Reshaping an antibody interface on an ASCH domain protein

The starting design is an antibody Fv, with heavy chain HC and light chain LC, set against the loops and neighbouring strands of an ASCH domain-containing protein from Bacillota. Structures and outcomes here are all computed, with effects on binding inferred from models of the complex rather than measured. Numbering runs sequentially along each chain.

Target: MRALSLRPDYAWEVLTGEKVFEYRTWPTKHRGDLLICATAKKIEGFISRHAIVVVEVTDCQKLSDGTYAWKLDNIRCIKPFPVKGQQRLFNVDDSLIEYPCEQDIIVIDGEEYVTDQFFDQYYEALVD

Starting design: VH: QVQLQESGPGLVAPSQSLSITCTVSGFSLTEYGVNWVRQPPGKGLEWLGMIFDDGDTAYNSALKSRLSISKDNSKSQVFLKMNSLHTDDTARYYCARIDLEGDAYWGQGTTVTVSS VL: DIVLTQSPASLSASVGETVTITCRASGNIKDYLAWYQQKQGKSPQLLVYYADLLADGVPSRFSGSGSGTQYSLKINSLQPDDFGSYYCQHSLYQTITFGGGTKLEIK

Co-folded model of the target and the binder:
Amino acid sequence: MRALSLRPDYAWEVLTGEKVFEYRTWPTKHRGDLLICATAKKIEGFISRHAIVVVEVTDCQKLSDGTYAWKLDNIRCIKPFPVKGQQRLFNVDDSLIEYPCEQDIIVIDGEEYVTDQFFDQYYEALVD
Amino acid sequence: QVQLQESGPGLVAPSQSLSITCTVSGFSLTEYGVNWVRQPPGKGLEWLGMIFDDGDTAYNSALKSRLSISKDNSKSQVFLKMNSLHTDDTARYYCARIDLEGDAYWGQGTTVTVSS
Amino acid sequence: DIVLTQSPASLSASVGETVTITCRASGNIKDYLAWYQQKQGKSPQLLVYYADLLADGVPSRFSGSGSGTQYSLKINSLQPDDFGSYYCQHSLYQTITFGGGTKLEIK
């Protein structure tokens, strides 16, 4: 799966759905699944050095200032795992990516969420 | 063990082309990019360019018109070509895997002398 | 292109002293800064990445700091083996740039 490394706080914002655009000075032609990883920078309250969440890149738009907005959609929780990031996009072995089981997913108002137990076990336990 | 090793011509005449091969082991060129860096005698490090895992390239803008980087993933080889050599292109040439997150692996470098 | 300006260009110090080398970027490089040591006749060796993280096996007397456009490498309690050249390097986006280097001579 193609992957991108972000600051731990921004990776968390993608996980929570607060961040729906990723801004870069370079464009991408990549569409489909993107593994969002947190860099090694330790930021209190966030996870570092791990793959965090899978999203879908649906668009890449050039902005008036010459930067690019990457549209992120379809947020899917995973069991976070250690990763070392690369410059730009890089590859991570799909076999390392574990999704929640059906028992770990609840549906609220037609939207899927992980249970509080799953989130506590796999996300909150890794927070710095 | 991650290793990189450069192989080059040693001596090249001005106006000719330079070709250097980087042979890598311990990692796949389909998963990591490789950089080219040179160092003139007694001077600092100068980044020349890189080839990414997907085959895309980036170059030092001052040298871009003279540089070409390519690779053969199946042979674990990365190639640097530089055209229109000048005597100030005399340097030690390195290939390196420079990871974002705390790993950097350099070859021993190969010396290229541009002289008539 | 980002330009990295190192200061000082050369430095002499005694064993046991503490030294600081600075690197100024022409634009914000968002902590994507590394420091390398190069001993005479050897390939560069990574010391610090992401501004302040030590590479594996690097002694804790080395430390990096800074943000934005201003970065520093500090070497506490200099050892005889620390002499050589030091380079800062940024790796933001699609290009890499090295600073001009600092030659550290131990008395």

The design straddles the target's K84 to R88 loop. HC Y32, D99 and L100 gather around Q86, while HC F52 and LC Q94 lie against R88. Acidic binder residues pair with the target's R2, K41, K84 and R88. Each trial is compared with the parent sequence, the best design up to that point.

The first trial makes HC L100->I in CDR-H3, and predicted binding is essentially unchanged. Isoleucine keeps leucine's packing against target Q86 and also reaches Q87. Either hydrophobic shape seems to fit, and the parent sequence keeps leucine.

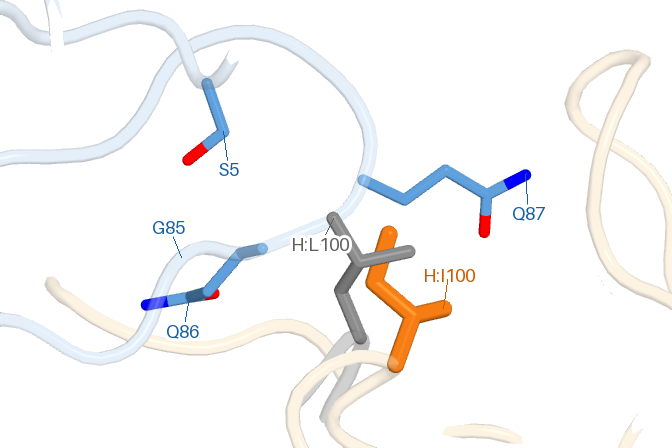
HC L100->I beside target G85, Q86 and Q87, with the old side chain gray, the new one orange and target residues blue. The close-ups each come from a single predicted structure, whose polar contacts are dashed; a bond that most other predictions lack is treated as absent in the text.

Combining HC Y32->N, HC F52->Y and LC Y93->K greatly reduces predicted binding. The original aromatic rings rest on target Q86, R88 and T25 respectively. The variant has no reliable placement on the target, and the three effects cannot be separated.

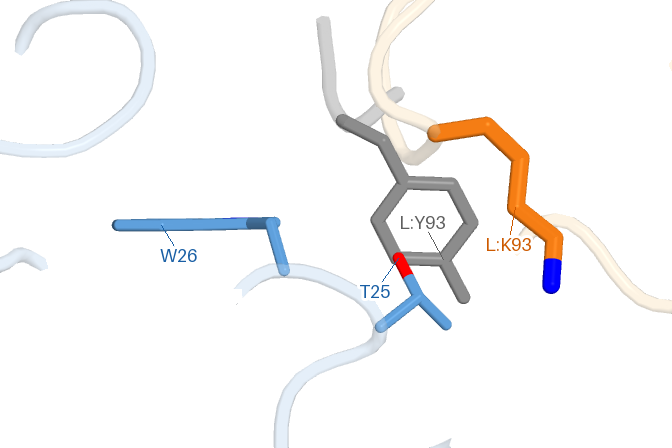
LC Y93->K near target T25 and W26.

With LC D31->N in CDR-L1, the design is predicted to bind far more weakly. The aspartate forms a salt bridge with target K41, whereas the variant finds no dependable pose. Asparagine is similar in size but neutral, which suggests the charge matters.

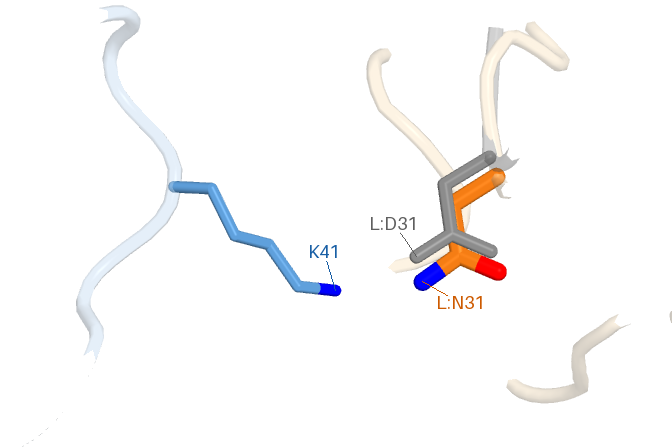
LC D31->N beside target K41, with the variant laid onto the earlier design's pose.

HC E101->N, in CDR-H3, ranks far worse. Glutamate lies against target T39 and A40 and hydrogen bonds to the A40 backbone. With asparagine, the model cannot place the antibody confidently, perhaps because a shorter, uncharged side chain cannot hold that loop.

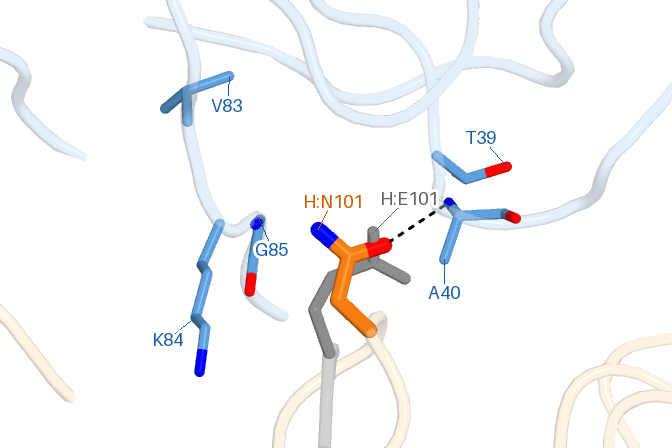
HC E101->N among target T39, A40, K84 and G85.

HC G33->N in CDR-H1 greatly improves predicted binding. Glycine makes no consistent target contact, and asparagine only grazes Q86 and Q87. Elsewhere, HC D54 gains a salt bridge with R88, a backbone hydrogen bond to Q87 shifts from LC S91 to LC T95, and LC Y93 leaves T25. The benefit may be indirect, with a modest side chain settling the surrounding loops. This becomes the parent sequence.

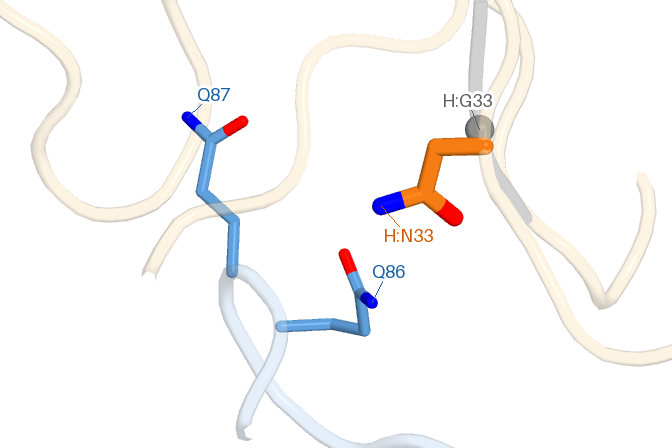
HC G33->N next to target Q86 and Q87.

HC D99->N, in CDR-H3, is expected to reduce affinity. In the parent sequence, aspartate both packs against target Q86 and hydrogen bonds to it, but asparagine keeps only the packing. New backbone hydrogen bonds from CDR-H1 to Q86 apparently fail to offset this and other losses, including the HC D54 salt bridge with R88.

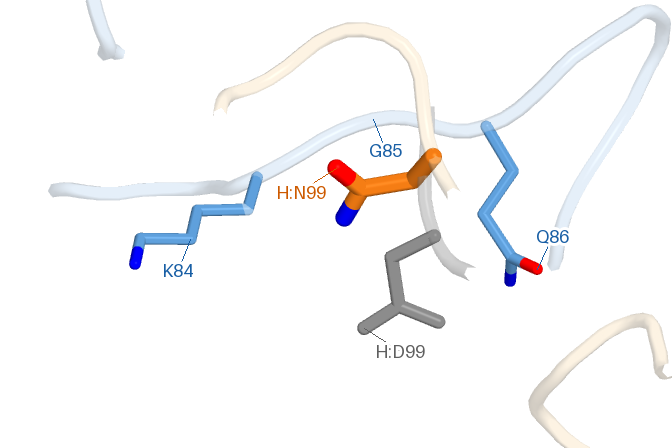
HC D99->N near target K84, G85 and Q86.

The design with HC E31->D in CDR-H1 is predicted to bind more tightly. Glutamate has no stable partner on the target, while aspartate hydrogen bonds to N91, probably because the shorter chain positions its carboxylate better. LC S91 also regains its bond to Q87, though LC Y93 loses contact with W26. The substitution joins HC N33 in the parent sequence.

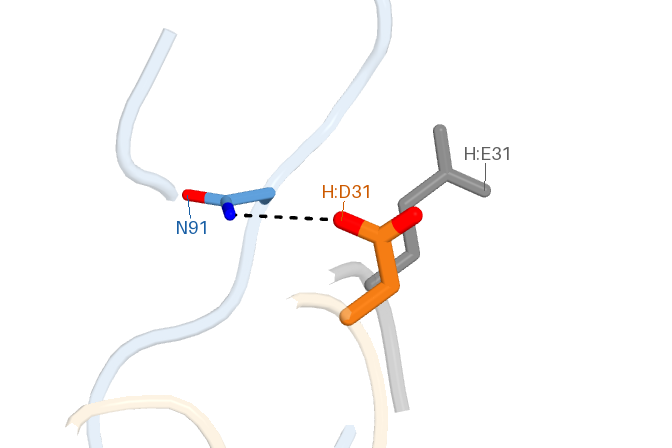
HC E31->D beside target N91.

HC D56->K in CDR-H2 makes the design less likely to bind, by the model. A salt bridge with target R88 gives way to two positive charges close together, so repulsion is the likely cause. LC Y93 also loses its backbone hydrogen bond to Q87.

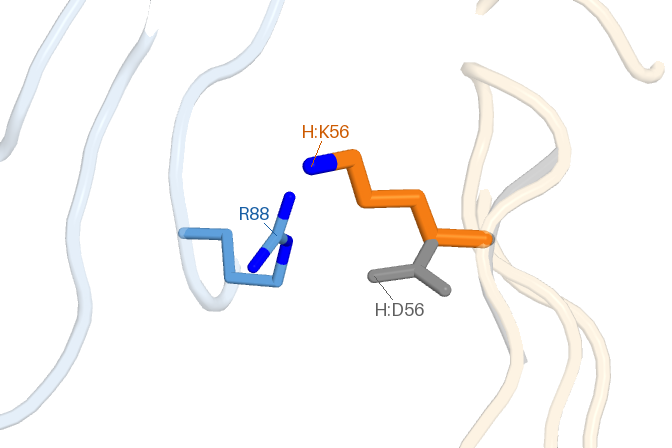
HC D56->K beside target R88.

Returning to CDR-H1, HC N33->R sharply reduces predicted binding. Asparagine sits lightly against target Q86 and Q87, but the arginine variant has no trustworthy pose. The site seems to have room for a small polar group, while a long cation may crowd the loop or repel target R88.

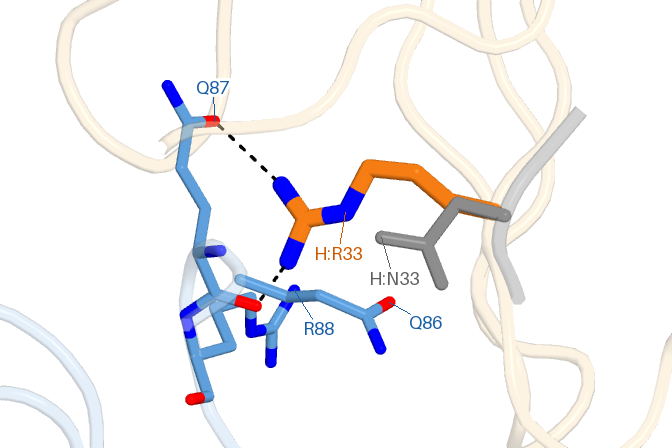
HC N33->R near target Q86, Q87 and R88.

HC D103->E in CDR-H3 ranks about level with the parent sequence. Both acids form a salt bridge with target K84, whose flexible side chain can presumably accommodate either length. Aspartate stays.

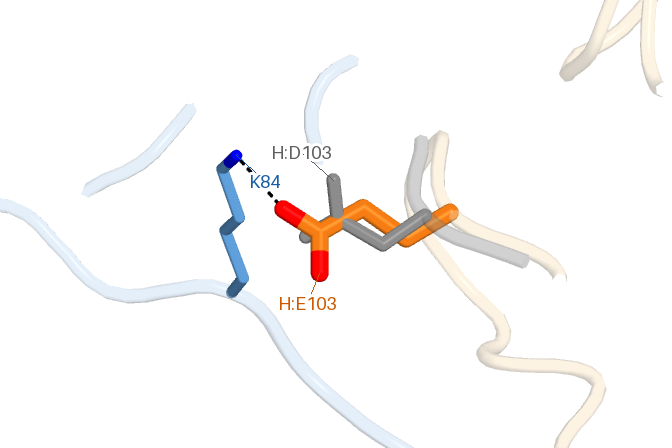
HC D103->E beside target K84.

HC F52->V, in CDR-H2, is predicted to bind much more weakly. Phenylalanine packs against target R88, which valine hardly reaches. HC N33 gains a hydrogen bond to the Q87 backbone, but LC Y49 loses its bond to R49. Arginine's flat guanidinium group often favors an aromatic face, and valine offers none.

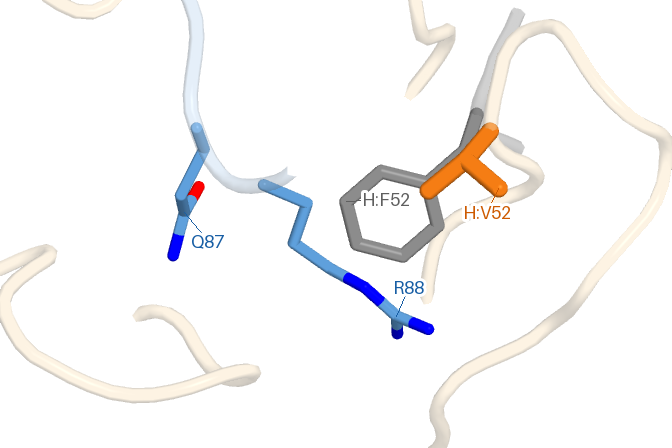
HC F52->V near target Q87 and R88.

A trial combining HC Y32->L, HC L100->M and LC D31->S ranks far worse, and its pose is uncertain. It alters two residues that pack on target Q86 and removes the acid facing K41. Losing that charge could be enough, judging by the earlier asparagine variant, so the HC substitutions cannot be assessed individually.

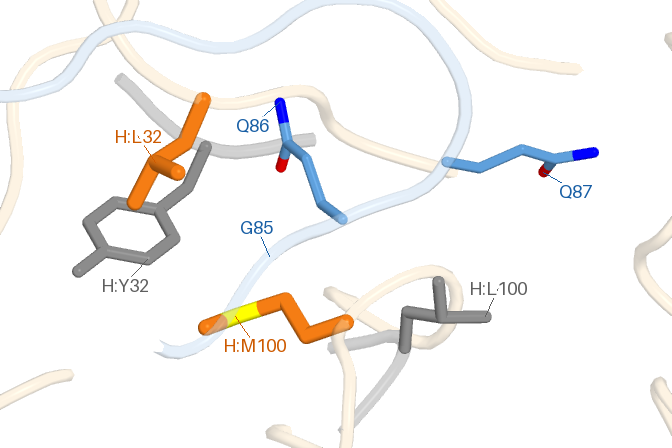
HC L100->M and HC Y32->L near target G85, Q86 and Q87.

Together, HC L100->F, LC D31->N and LC L53->K are expected to reduce affinity greatly. The original residues meet target Q86, K41 and A40 respectively, and the variant cannot be placed with confidence. LC D31->N is already damaging alone, so this says little about the larger ring in CDR-H3 or the added charge in CDR-L2.

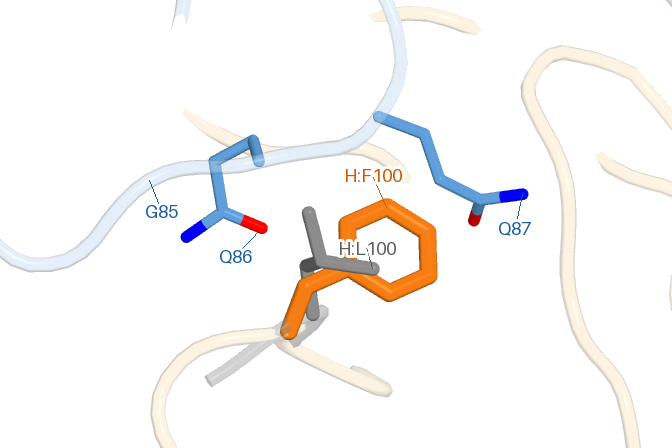
HC L100->F near target G85, Q86 and Q87, with the variant laid onto the earlier design's pose.

With HC F52->L, predicted binding is greatly reduced. The parent's ring lies against target R88, while leucine yields no convincing pose. Since leucine is larger than valine and also fares badly, hydrophobic bulk alone seems a poor substitute for the ring.

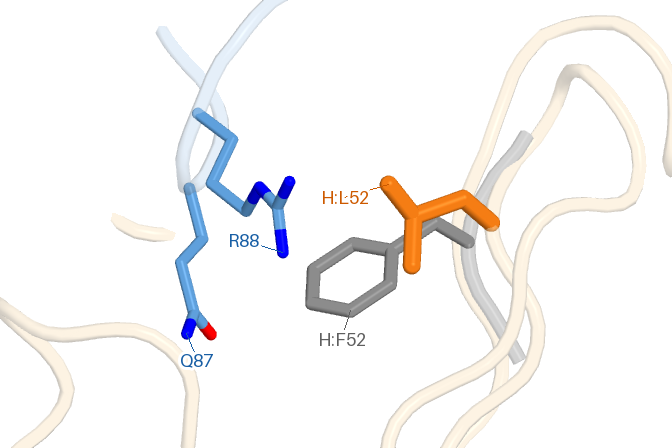
HC F52->L near target Q87 and R88.

LC Y32->D in CDR-L1, combined with LC L92->K and LC Q94->D in CDR-L3, is expected to enhance affinity. Position 32 gives up a faint contact with target T39. K92 makes a backbone hydrogen bond to Q87, where leucine had no steady contact. D94 only brushes Q87 and R88, whereas glutamine packed against W26 and R88.

LC Y93 now takes up that packing, and HC M50 meets Q87, although some contacts with A40 and K41 disappear, as does the LC S91 bond to Q87. The gain may come from this rearrangement, and no single substitution can be credited. All three enter the parent sequence.

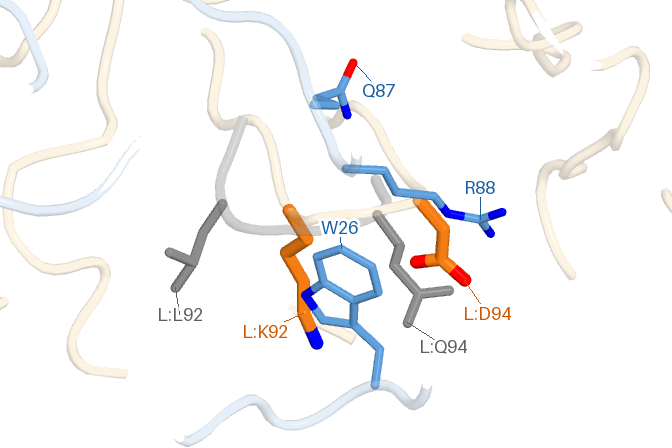
LC Q94->D and LC L92->K near target W26, Q87 and R88.

The combination of HC F52->I, HC D53->S and LC Y93->H ranks much worse. Isoleucine still packs on target R88, but serine gives up the R2 salt bridge and merely skims L89. Histidine keeps W26 while trading R88 for packing and a hydrogen bond with R24. HC T30 and D31 lose their bonds to N91, and HC D99 its bond to Q86. The result fits the other replacements of F52, though the causes cannot be untangled.

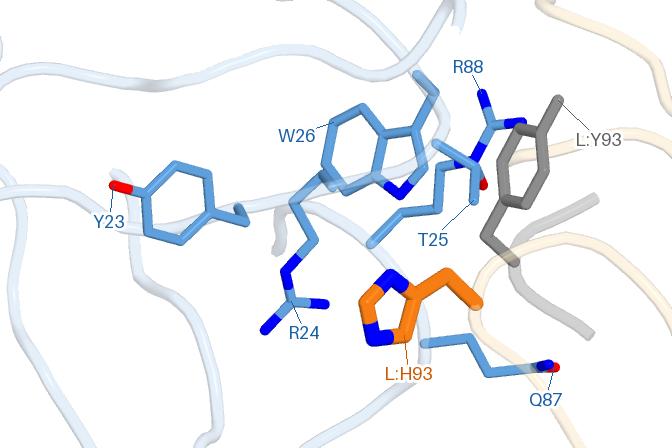
LC Y93->H near target R24, W26 and R88.

The best design overall carries HC E31->D and G33->N with LC Y32->D, L92->K and Q94->D. It has a confidently modelled interface and is predicted to bind far more tightly than the starting design.

Final design: VH: QVQLQESGPGLVAPSQSLSITCTVSGFSLTDYNVNWVRQPPGKGLEWLGMIFDDGDTAYNSALKSRLSISKDNSKSQVFLKMNSLHTDDTARYYCARIDLEGDAYWGQGTTVTVSS VL: DIVLTQSPASLSASVGETVTITCRASGNIKDDLAWYQQKQGKSPQLLVYYADLLADGVPSRFSGSGSGTQYSLKINSLQPDDFGSYYCQHSKYDTITFGGGTKLEIK

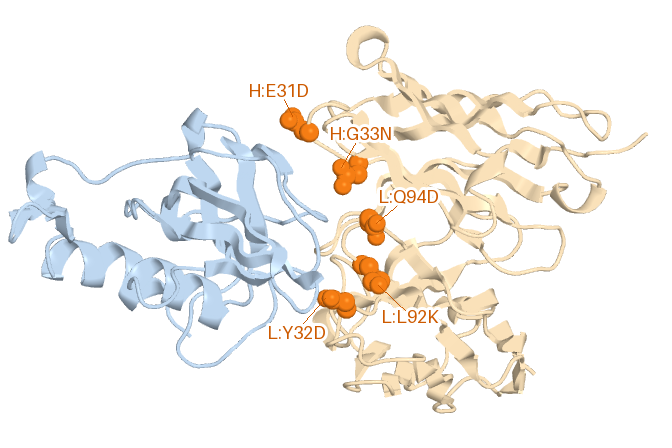
The whole final complex, with the target pale blue, the binder pale orange and side chains that differ from the start as orange spheres.

The predictions favor a binder that encloses the target's K84 to R88 loop and meets its positive charges with acids. Target R88 is best served by phenylalanine at HC 52 and aspartate at HC 56. Q86 favors aspartate at HC 99, with leucine or isoleucine at HC 100 and a small polar asparagine nearby at HC 33. Around the edges, the models favor aspartate at LC 31 for K41, glutamate at HC 101 for the T39 and A40 loop, aspartate at HC 31 for N91, and either acid at HC 103 for K84. HC D53 against R2, LC Y93 against W26 and R88, and the CDR-L3 backbone bonds to Q87 complete the interface, though none is tested alone.

The changes the predictions discourage are neutralizing LC D31, HC D99 or HC E101, placing long positive side chains at HC 33 or 56, and replacing the ring at HC 52 with an aliphatic group.